# Reshaping a Nanobody's Interface with a HIT Domain Protein

The target is a HIT domain-containing protein, possibly a single domain of it, and the binder is a 124-residue nanobody. Every structure and binding outcome here comes from computational prediction, and none has been measured.

Target sequence: MKTIFSKIINKEIKADIVYEDDDIIAFKDIYPAAPIHILFVPKKEIQNLAYATEDDLILLGKIQLAIAKVARDLGIDKEGYRVVSNIGDFGGQTVQQMHYHLLGGKKLGTKMD

Starting nanobody: EVQLVESGGGLVQPGGSLRLSCAASGRTFGIAAMGWYRQAPGKGRELVAGIYVVYDDTGYADSVKGRFTISRDNAKNTLYLQMNSLRPEDTAVYYCAFARRYADLPYAKGYDYWGQGTLVTVSS

Predicted starting complex, target first:
Amino acid sequence: MKTIFSKIINKEIKADIVYEDDDIIAFKDIYPAAPIHILFVPKKEIQNLAYATEDDLILLGKIQLAIAKVARDLGIDKEGYRVVSNIGDFGGQTVQQMHYHLLGGKKLGTKMD
Amino acid sequence: EVQLVESGGGLVQPGGSLRLSCAASGRTFGIAAMGWYRQAPGKGRELVAGIYVVYDDTGYADSVKGRFTISRDNAKNTLYLQMNSLRPEDTAVYYCAFARRYADLPYAKGYDYWGQGTLVTVSS
Repeated sequence: MKTIFSKIINKEIKADIVYEDDDIIAFKDIYPAAPIHILFVPKKEIQNLAYATEDDLILLGKIQLAIAKVARDLGIDKEGYRVVSNIGDFGGQTVQQMHYHLLGGKKLGTKMD
Repeated sequence: EVQLVESGGGLVQPGGSLRLSCAASGRTFGIAAMGWYRQAPGKGRELVAGIYVVYDDTGYADSVKGRFTISRDNAKNTLYLQMNSLRPEDTAVYYCAFARRYADLPYAKGYDYWGQGTLVTVSS
């Protein structure tokens, strides 16, 4: 069964896209945990960070830079934001496709669990 | 904060039909995914059908494609499963489940709220 993120990448369903290039798509989460909650998904199908290889070095860098660019464009770069990727069941991953959360637009708590 | 109650189970002959309902109450806003799962005696819980709420996009287990249809009535806060051409192997306790976040439809641990289940028995 395809993931919901694969369907968004393939334009099979609509999402509120914030950023897109040949390698990465970013869109608003439909049930946000913060005033700004954006998901960054590489178009290459990788399950999570544990499955990345040396071939993904540039892609992983591009994801981080895309997050930073969007954060700056949204005006949250000075006040700060949080970047999260959940890996595996214990890490809280509920969609089995690599994605990064950008959370911001408010003062975030410091608890990491 | 969300309570789910299934109904519509029962005894039916092979080839028959049943329609399951899942009535939701409490804080039902902000639900991202809904699904029907089943558990046969001695087996694990498996996805039957699911829906991503905002996109109205559905997924089905291969064993039920073409026979079962998931649907919802937003006005009644009710999720349905229409089960046609029932087979003995469809015999199970059927559960509905709701999630407040994106979750792979088959990944049961991603669902936050579960009903108590309704028994479906398909027998001659």

Residues are numbered sequentially along each chain, without an antibody numbering scheme.

The starting design sits mainly on two of its loops. CDR2 lies against the target's Ile4, Lys7, Ile13 and Ile30. CDR3 touches the target's Met1, Ile4, Phe5 and Tyr31, and forms polar contacts with its Asp89, Thr94 and Gln96. Framework Leu47 also rests on the target's Met1.

Each candidate is built from the best design so far, called the parent, and compared with it.

## The rim and center of the starting interface

Within the binder, the substitutions G30R in CDR1 and D56G in CDR2 greatly decrease its predicted affinity. Gly30 only grazes the target's Tyr31, and Asp56 has no steady partner, so the old contacts do not explain the result. The model cannot place this candidate with confidence, leaving no new contacts to inspect. The starting design remains the parent.

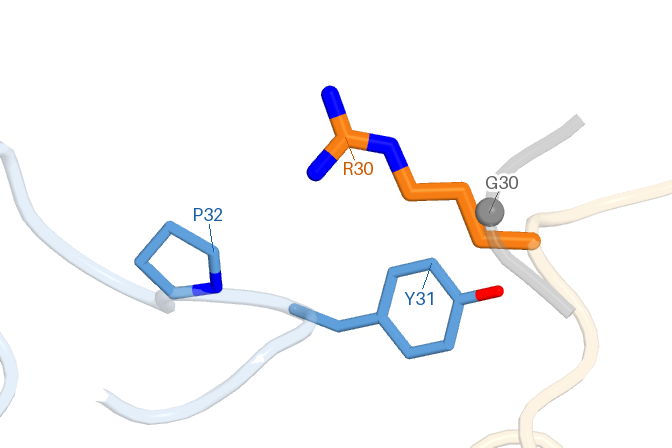
G30R beside the target's Tyr31 and Pro32, with the old side chain in gray, the new one in orange and target residues in blue. Here and below, any dashes link polar atoms that lie close in one sampled model; a bond that most other predictions lack is treated as absent in the text.

As for Y102N and L105I, both in CDR3, the binder is expected to end up binding far worse, with no reliable pose. Tyr102 lies among the target's Ile4, Phe5, Asp29, Ile30 and Leu39, while Leu105 touches its Met1. A small, polar asparagine plausibly suits that mostly nonpolar patch poorly, although the reshaped side chain at 105 may share the blame. Neither is kept.

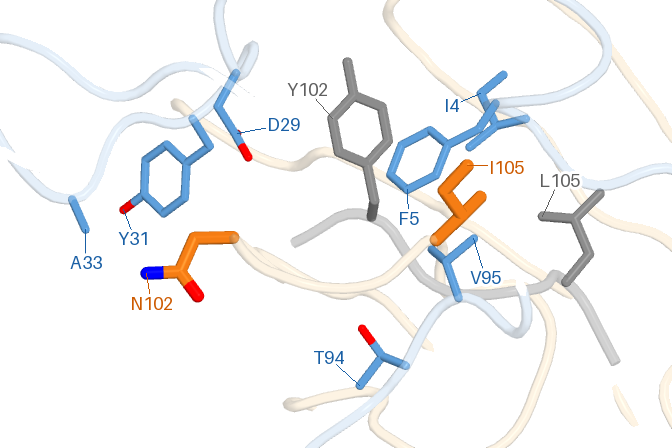
Y102N and L105I laid onto the parent's pose, near the target's Ile4, Phe5, Tyr31 and Thr94.

D57T in CDR2, with R100T in CDR3, appears in the model to impair binding severely. Asp57 forms a salt bridge with the target's Lys7, and Arg100 hydrogen-bonds to and lies against its Tyr31. Threonine supplies neither aspartate's charge nor arginine's reach, so either loss could explain why no clear pose emerges. The parent stands.

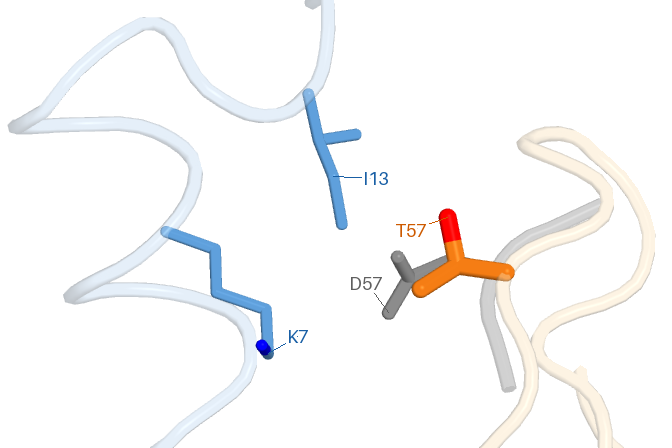
D57T with the target's Lys7 and Ile13.

The complex formed by the target and the binder bearing D57Y and G59F, both in CDR2, is predicted to be looser than the parent's. Tyrosine gives up the charge that pairs with the target's Lys7, and phenylalanine adds a ring where Gly59 only brushes its Met1. The pose is uncertain, so there is no evidence that either ring finds useful packing. Both are dropped.

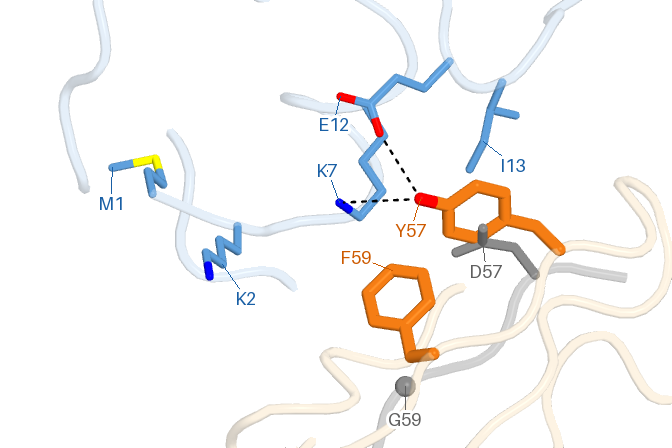
D57Y and G59F near the target's Met1, Lys7 and Ile13.

After D104K and P106R in CDR3, the binder is predicted to bind much more loosely. Asp104 pairs backbone to backbone with the target's Thr94, rests against its Val95 and Gln96, and hydrogen-bonds to the Gln96 backbone. Pro106 touches the target's Met1. Lysine cannot accept a hydrogen bond as aspartate does, and removing proline may loosen the loop. No dependable pose results, and the parent is retained.

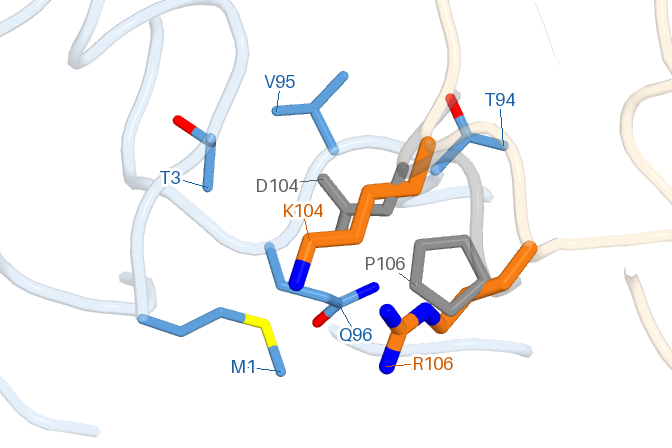
D104K and P106R with the target's Met1, Thr94, Val95 and Gln96.

What Y52L in CDR2 and R101S in CDR3 produce is far weaker predicted binding. Tyr52 leans on the target's Ile4, and Arg101 on its Thr94. Both replacements are smaller and may fall short of those partners, but without a trustworthy pose this remains an inference. The pair is discarded.

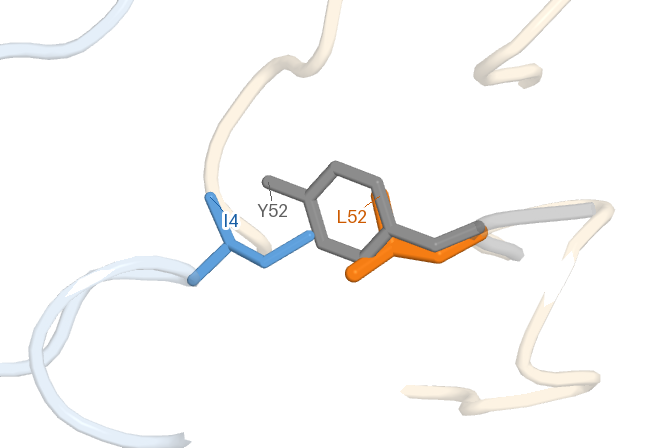
Y52L beside the target's Ile4.

## Around the target's isoleucines and its Thr94 loop

Within CDR2, the Y52W and Y55F substitutions sharply decrease the binder's predicted affinity. Both tyrosines contact the target's Ile4, and Tyr55 also reaches its Ile13. The replacements are still aromatic, yet the model finds no convincing placement. Tryptophan may be too bulky, or phenylalanine may miss the hydroxyl, and this candidate cannot separate the two. The parent is unchanged.

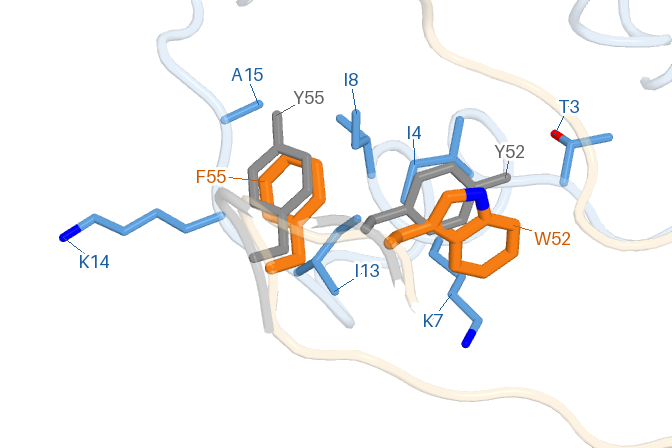
Y55F and Y52W near the target's Ile4, Lys7, Ile8 and Ile13.

As for G30R in CDR1 with Y102L in CDR3, the binder ends up binding better in the prediction. Arg30 lies against the target's Tyr31, which glycine hardly reached. Leu102 keeps the backbone hydrogen bond to the target's Thr94 but, of tyrosine's packing partners, retains only Ile30. Contact with Thr94 also passes from the binder's Arg101 to Ala103.

Unlike asparagine, leucine keeps position 102 hydrophobic, which may be what this patch needs. G30R also appeared in the first candidate, so its companion evidently matters, and neither substitution can take sole credit. This becomes the parent.

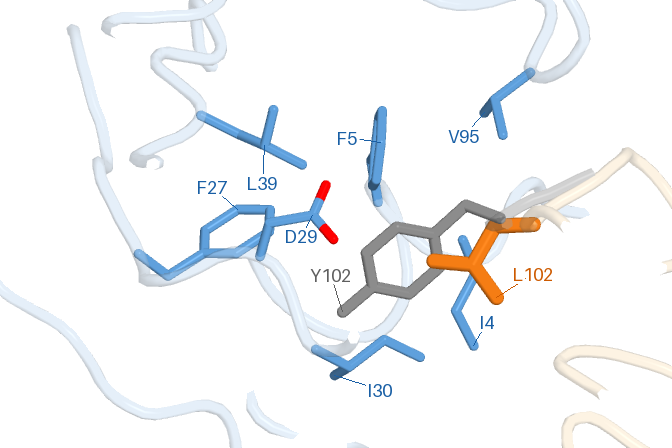
Y102L among the target's Ile4, Phe5, Phe27, Ile30 and Leu39.

D104A with L105W in CDR3 appears, by computation, to impair binding badly. Alanine lacks the carboxylate that can accept a hydrogen bond from the target's Gln96 backbone, and tryptophan adds considerable bulk where Leu105 meets its Met1. Either could unseat the loop, and the pose is left unresolved. Neither is carried forward.

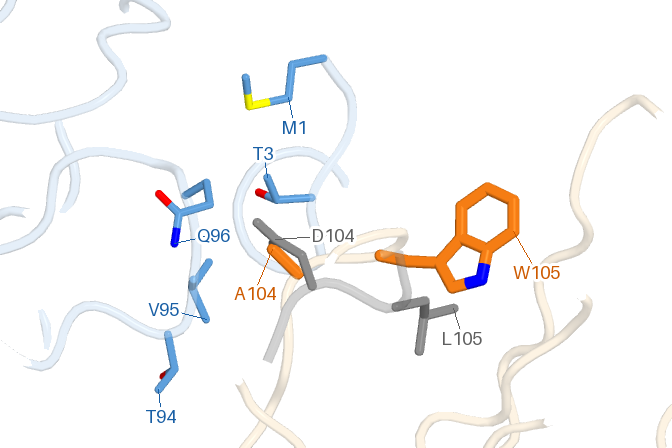
D104A and L105W with the target's Met1, Thr94, Val95 and Gln96.

The complex bearing Y52Q and D57E in CDR2 is expected to be far looser than the parent's, and it cannot be modelled reliably. Glutamine puts a polar group where a ring covered the target's Ile4. Glutamate preserves the negative charge facing the target's Lys7, though on a longer side chain. That charge is not enough to sustain this pair, and the parent stays.

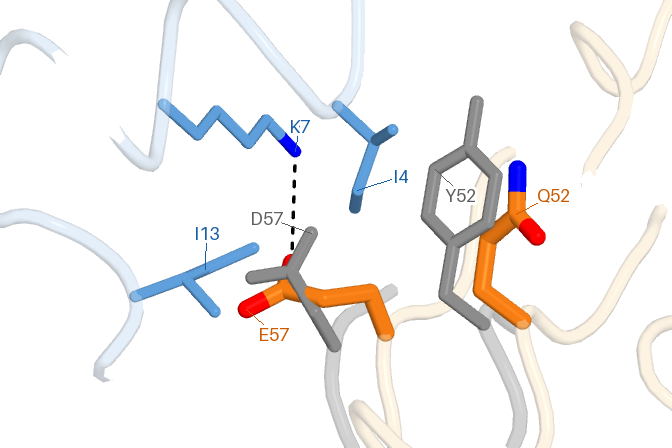
D57E and Y52Q with the target's Ile4, Lys7 and Ile13.

After Y52D and V54P in CDR2, the binder is predicted to hold on much more loosely. Aspartate brings a charge to the spot facing the target's nonpolar Ile4. Proline constrains the backbone where Val54 now contacts the target's Ile30 and Tyr31. Both are plausible liabilities, but no firm pose is available to distinguish them. The candidate is set aside.

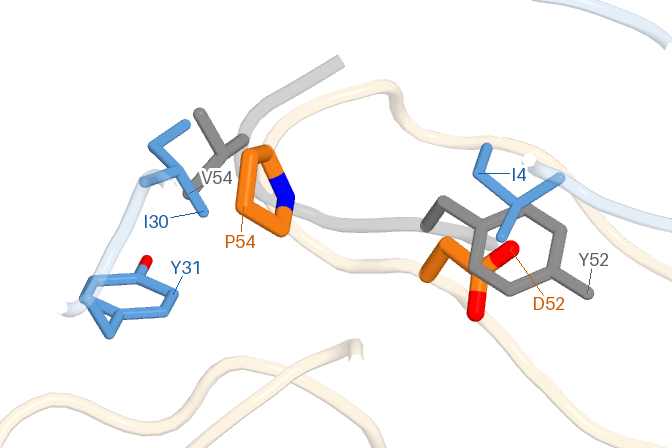
V54P and Y52D near the target's Ile4, Ile30 and Tyr31.

What D104M produces, as a lone CDR3 substitution, is far weaker modelled binding, with no assured placement. Here the loss belongs to one position. Methionine could offer nonpolar surface to the target's Val95, but it is a poor substitute for a carboxylate at the target's Gln96 backbone. Together with the lysine and alanine candidates, this suggests a need for a short hydrogen-bond acceptor. Asp104 stays.

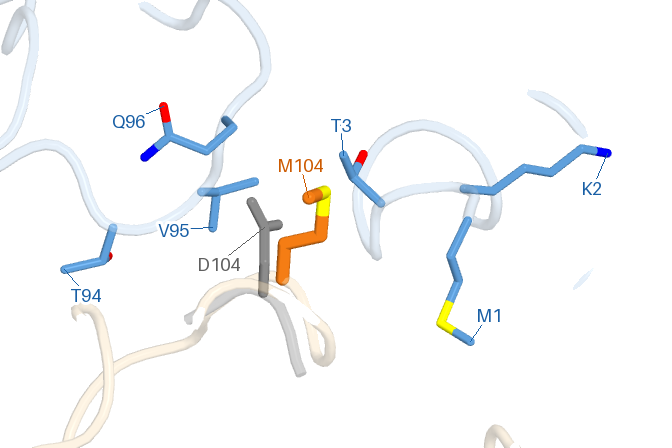
D104M near the target's Met1, Thr94, Val95 and Gln96.

Within the binder, Y55R alone greatly decreases predicted affinity. In this parent, Tyr55 of CDR2 nestles among the target's Ile4, Ile8, Ile13 and Ile30. A flexible, charged arginine probably matches those isoleucines poorly, and the model no longer settles on a pose. The earlier phenylalanine candidate leaves open whether a ring alone suffices. Tyr55 is retained.

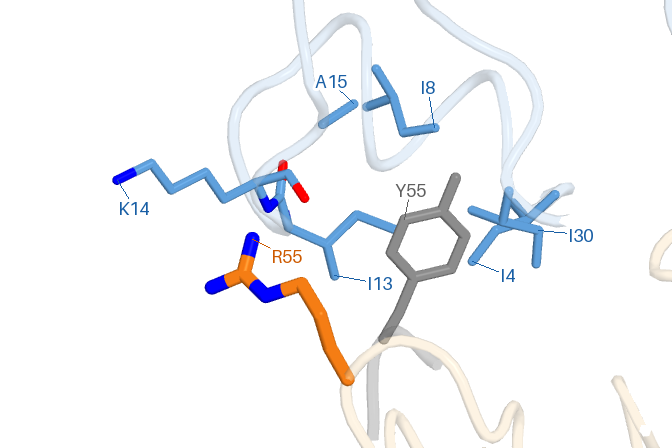
Y55R laid onto the parent's pose, among the target's Ile4, Ile8, Ile13 and Ile30.

As for R30L in CDR1 and D104W in CDR3, the binder is computed to end up binding far worse. Leucine replaces the arginine lying on the target's Tyr31, while tryptophan removes the acceptor facing its Gln96 backbone. The pose is again doubtful. Losing Asp104 could account for the result by itself, so little is learned about leucine at 30. Both are dropped.

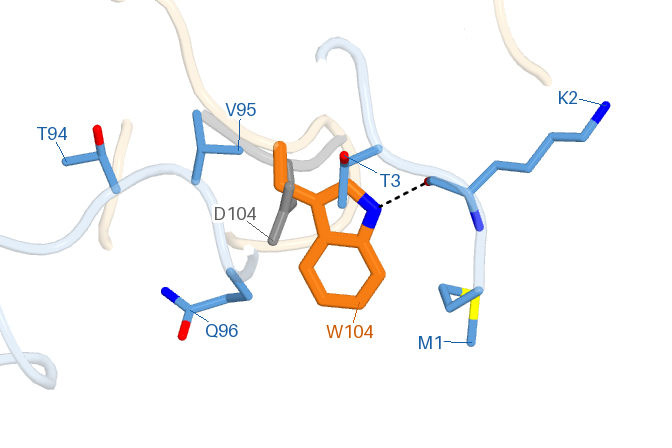
D104W near the target's Met1, Thr94, Val95 and Gln96.

## Loop positions near the edge of the site

D56G in CDR2 appears to improve predicted binding. Neither aspartate nor glycine makes steady contact with the target, so contacts do not explain the gain. Glycine's backbone freedom may help the loop position the neighboring Tyr55 and Asp57. Notably, G30R and D56G fared very poorly together when position 102 was tyrosine, which shows how much an outcome can depend on the rest of the binder. This candidate becomes the parent.

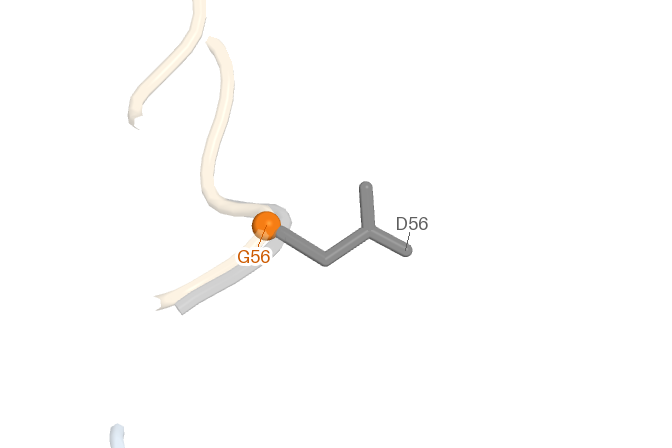
D56G, with no target residue close enough to be drawn.

The complex bearing V54F in CDR2 and K109Y in CDR3 is predicted to be much looser than the parent's. Phe54 still touches the target's Ile30 but loses valine's contact with its Tyr31. Tyr109 rests on the target's Asp89 and hydrogen-bonds to its backbone, replacing lysine's salt bridge. Those neutral contacts may not repay the lost charge pair, though position 54 could also contribute. Neither is kept.

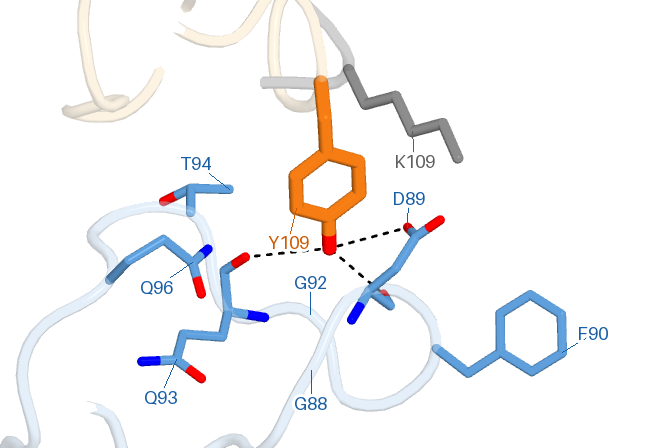
K109Y with the target's Asp89, Phe90, Gln93 and Thr94.

After P106D and A108P in CDR3, the binder is expected to bind far more tightly. Neither original residue has a steady target contact in this parent. Asp106 now rests against the target's Met1, while Pro108 still has no lasting partner. Nearby, the binder's Leu102 shifts from the target's Ile30 onto its Ile4 and Phe5. Moving the proline may favor a loop shape that seats leucine against that helix, but the two substitutions cannot be credited separately. Both enter the new parent.

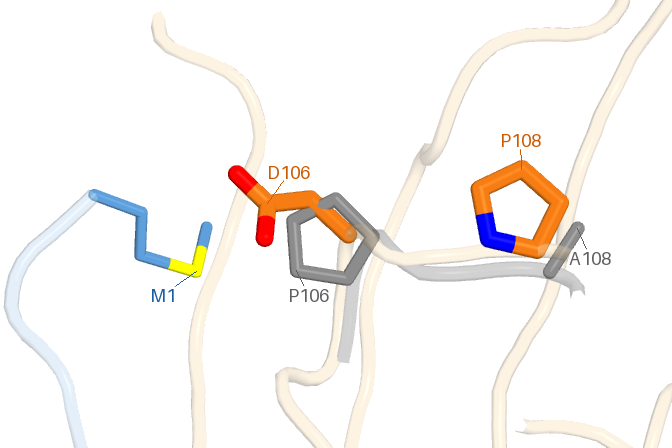
P106D and A108P near the target's Met1.

What L105R in CDR3 produces is weaker predicted binding. Leucine's contact with the target's Met1 disappears, and arginine brings a positive charge close to the target's Lys7. The binder's Leu102 also slips from the target's Ile4 and Phe5 back to its Ile30. Repulsion and lost nonpolar packing probably both contribute. The parent keeps Leu105.

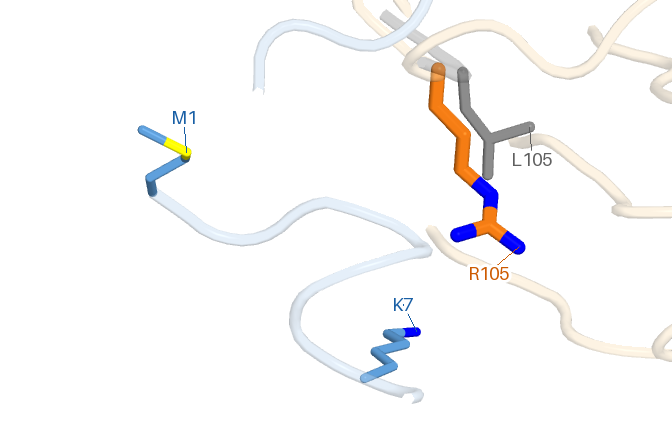
L105R with the target's Met1 and Lys7.

Within CDR3, the A103P and L105F substitutions decrease the binder's predicted affinity. Ala103 sits against the target's Thr94, whereas proline only skims its Thr94 and Val95. Phe105 maintains contact with the target's Met1, but the binder's Asp106 loses it, and Leu102 again leaves the target's Ile4 and Phe5 for its Ile30. Either the stiffer backbone or the larger ring may displace the loop. The parent stands.

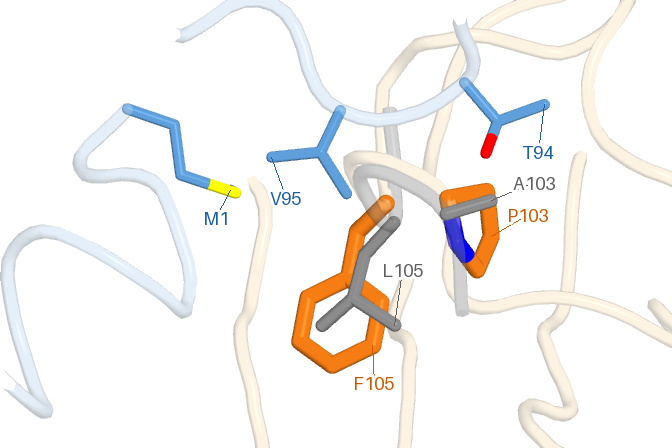
A103P and L105F with the target's Met1, Thr94 and Val95.

## What the target asks of a binder

The best design overall carries G30R, D56G, Y102L, P106D and A108P. It is predicted to bind far better than the starting nanobody, and its interface is modelled with confidence.

Final nanobody: EVQLVESGGGLVQPGGSLRLSCAASGRTFRIAAMGWYRQAPGKGRELVAGIYVVYGDTGYADSVKGRFTISRDNAKNTLYLQMNSLRPEDTAVYYCAFARRLADLDYPKGYDYWGQGTLVTVSS

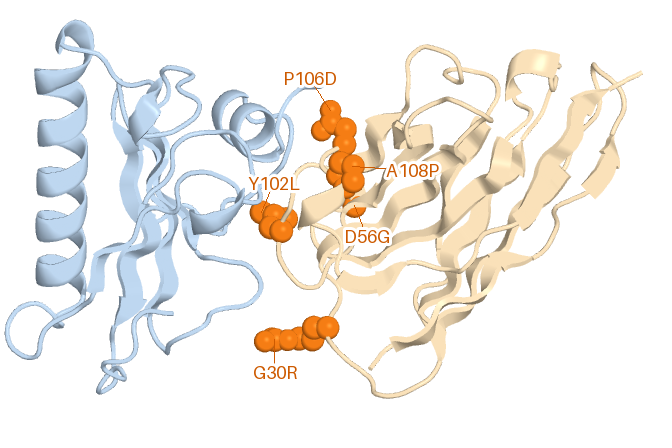
The whole final complex, with the target in pale blue, the binder in pale orange and side chains that differ from the start as orange spheres.

The predictions favor nonpolar cover over the target's Ile4, Phe5, Ile8, Ile13 and Ile30, supplied by the binder's Tyr52, Val54, Tyr55 and Leu102. Leu105 suits the target's Met1, and Arg30 lies on its Tyr31. Among these binder residues, only Tyr55 and Leu105 are tested by single substitutions.

They also favor a few well-placed polar groups. Asp104 has the clearest support, with its short acceptor facing the target's Gln96 backbone, while the backbones of Leu102 and Asp104 bond to the target's Thr94. The binder's Asp57 and Lys109 pair with the target's Lys7 and Asp89, and are worth preserving, although the evidence comes from paired substitutions. Away from direct contact, Gly56 is favored, as is Pro108 alongside Asp106, possibly for the loop shapes they allow.

The predictions argue against replacing Asp104, putting charge among the target's isoleucines, bringing a positive side chain near its Lys7, and altering CDR3 in ways that draw Leu102 away from the target's Ile4 and Phe5.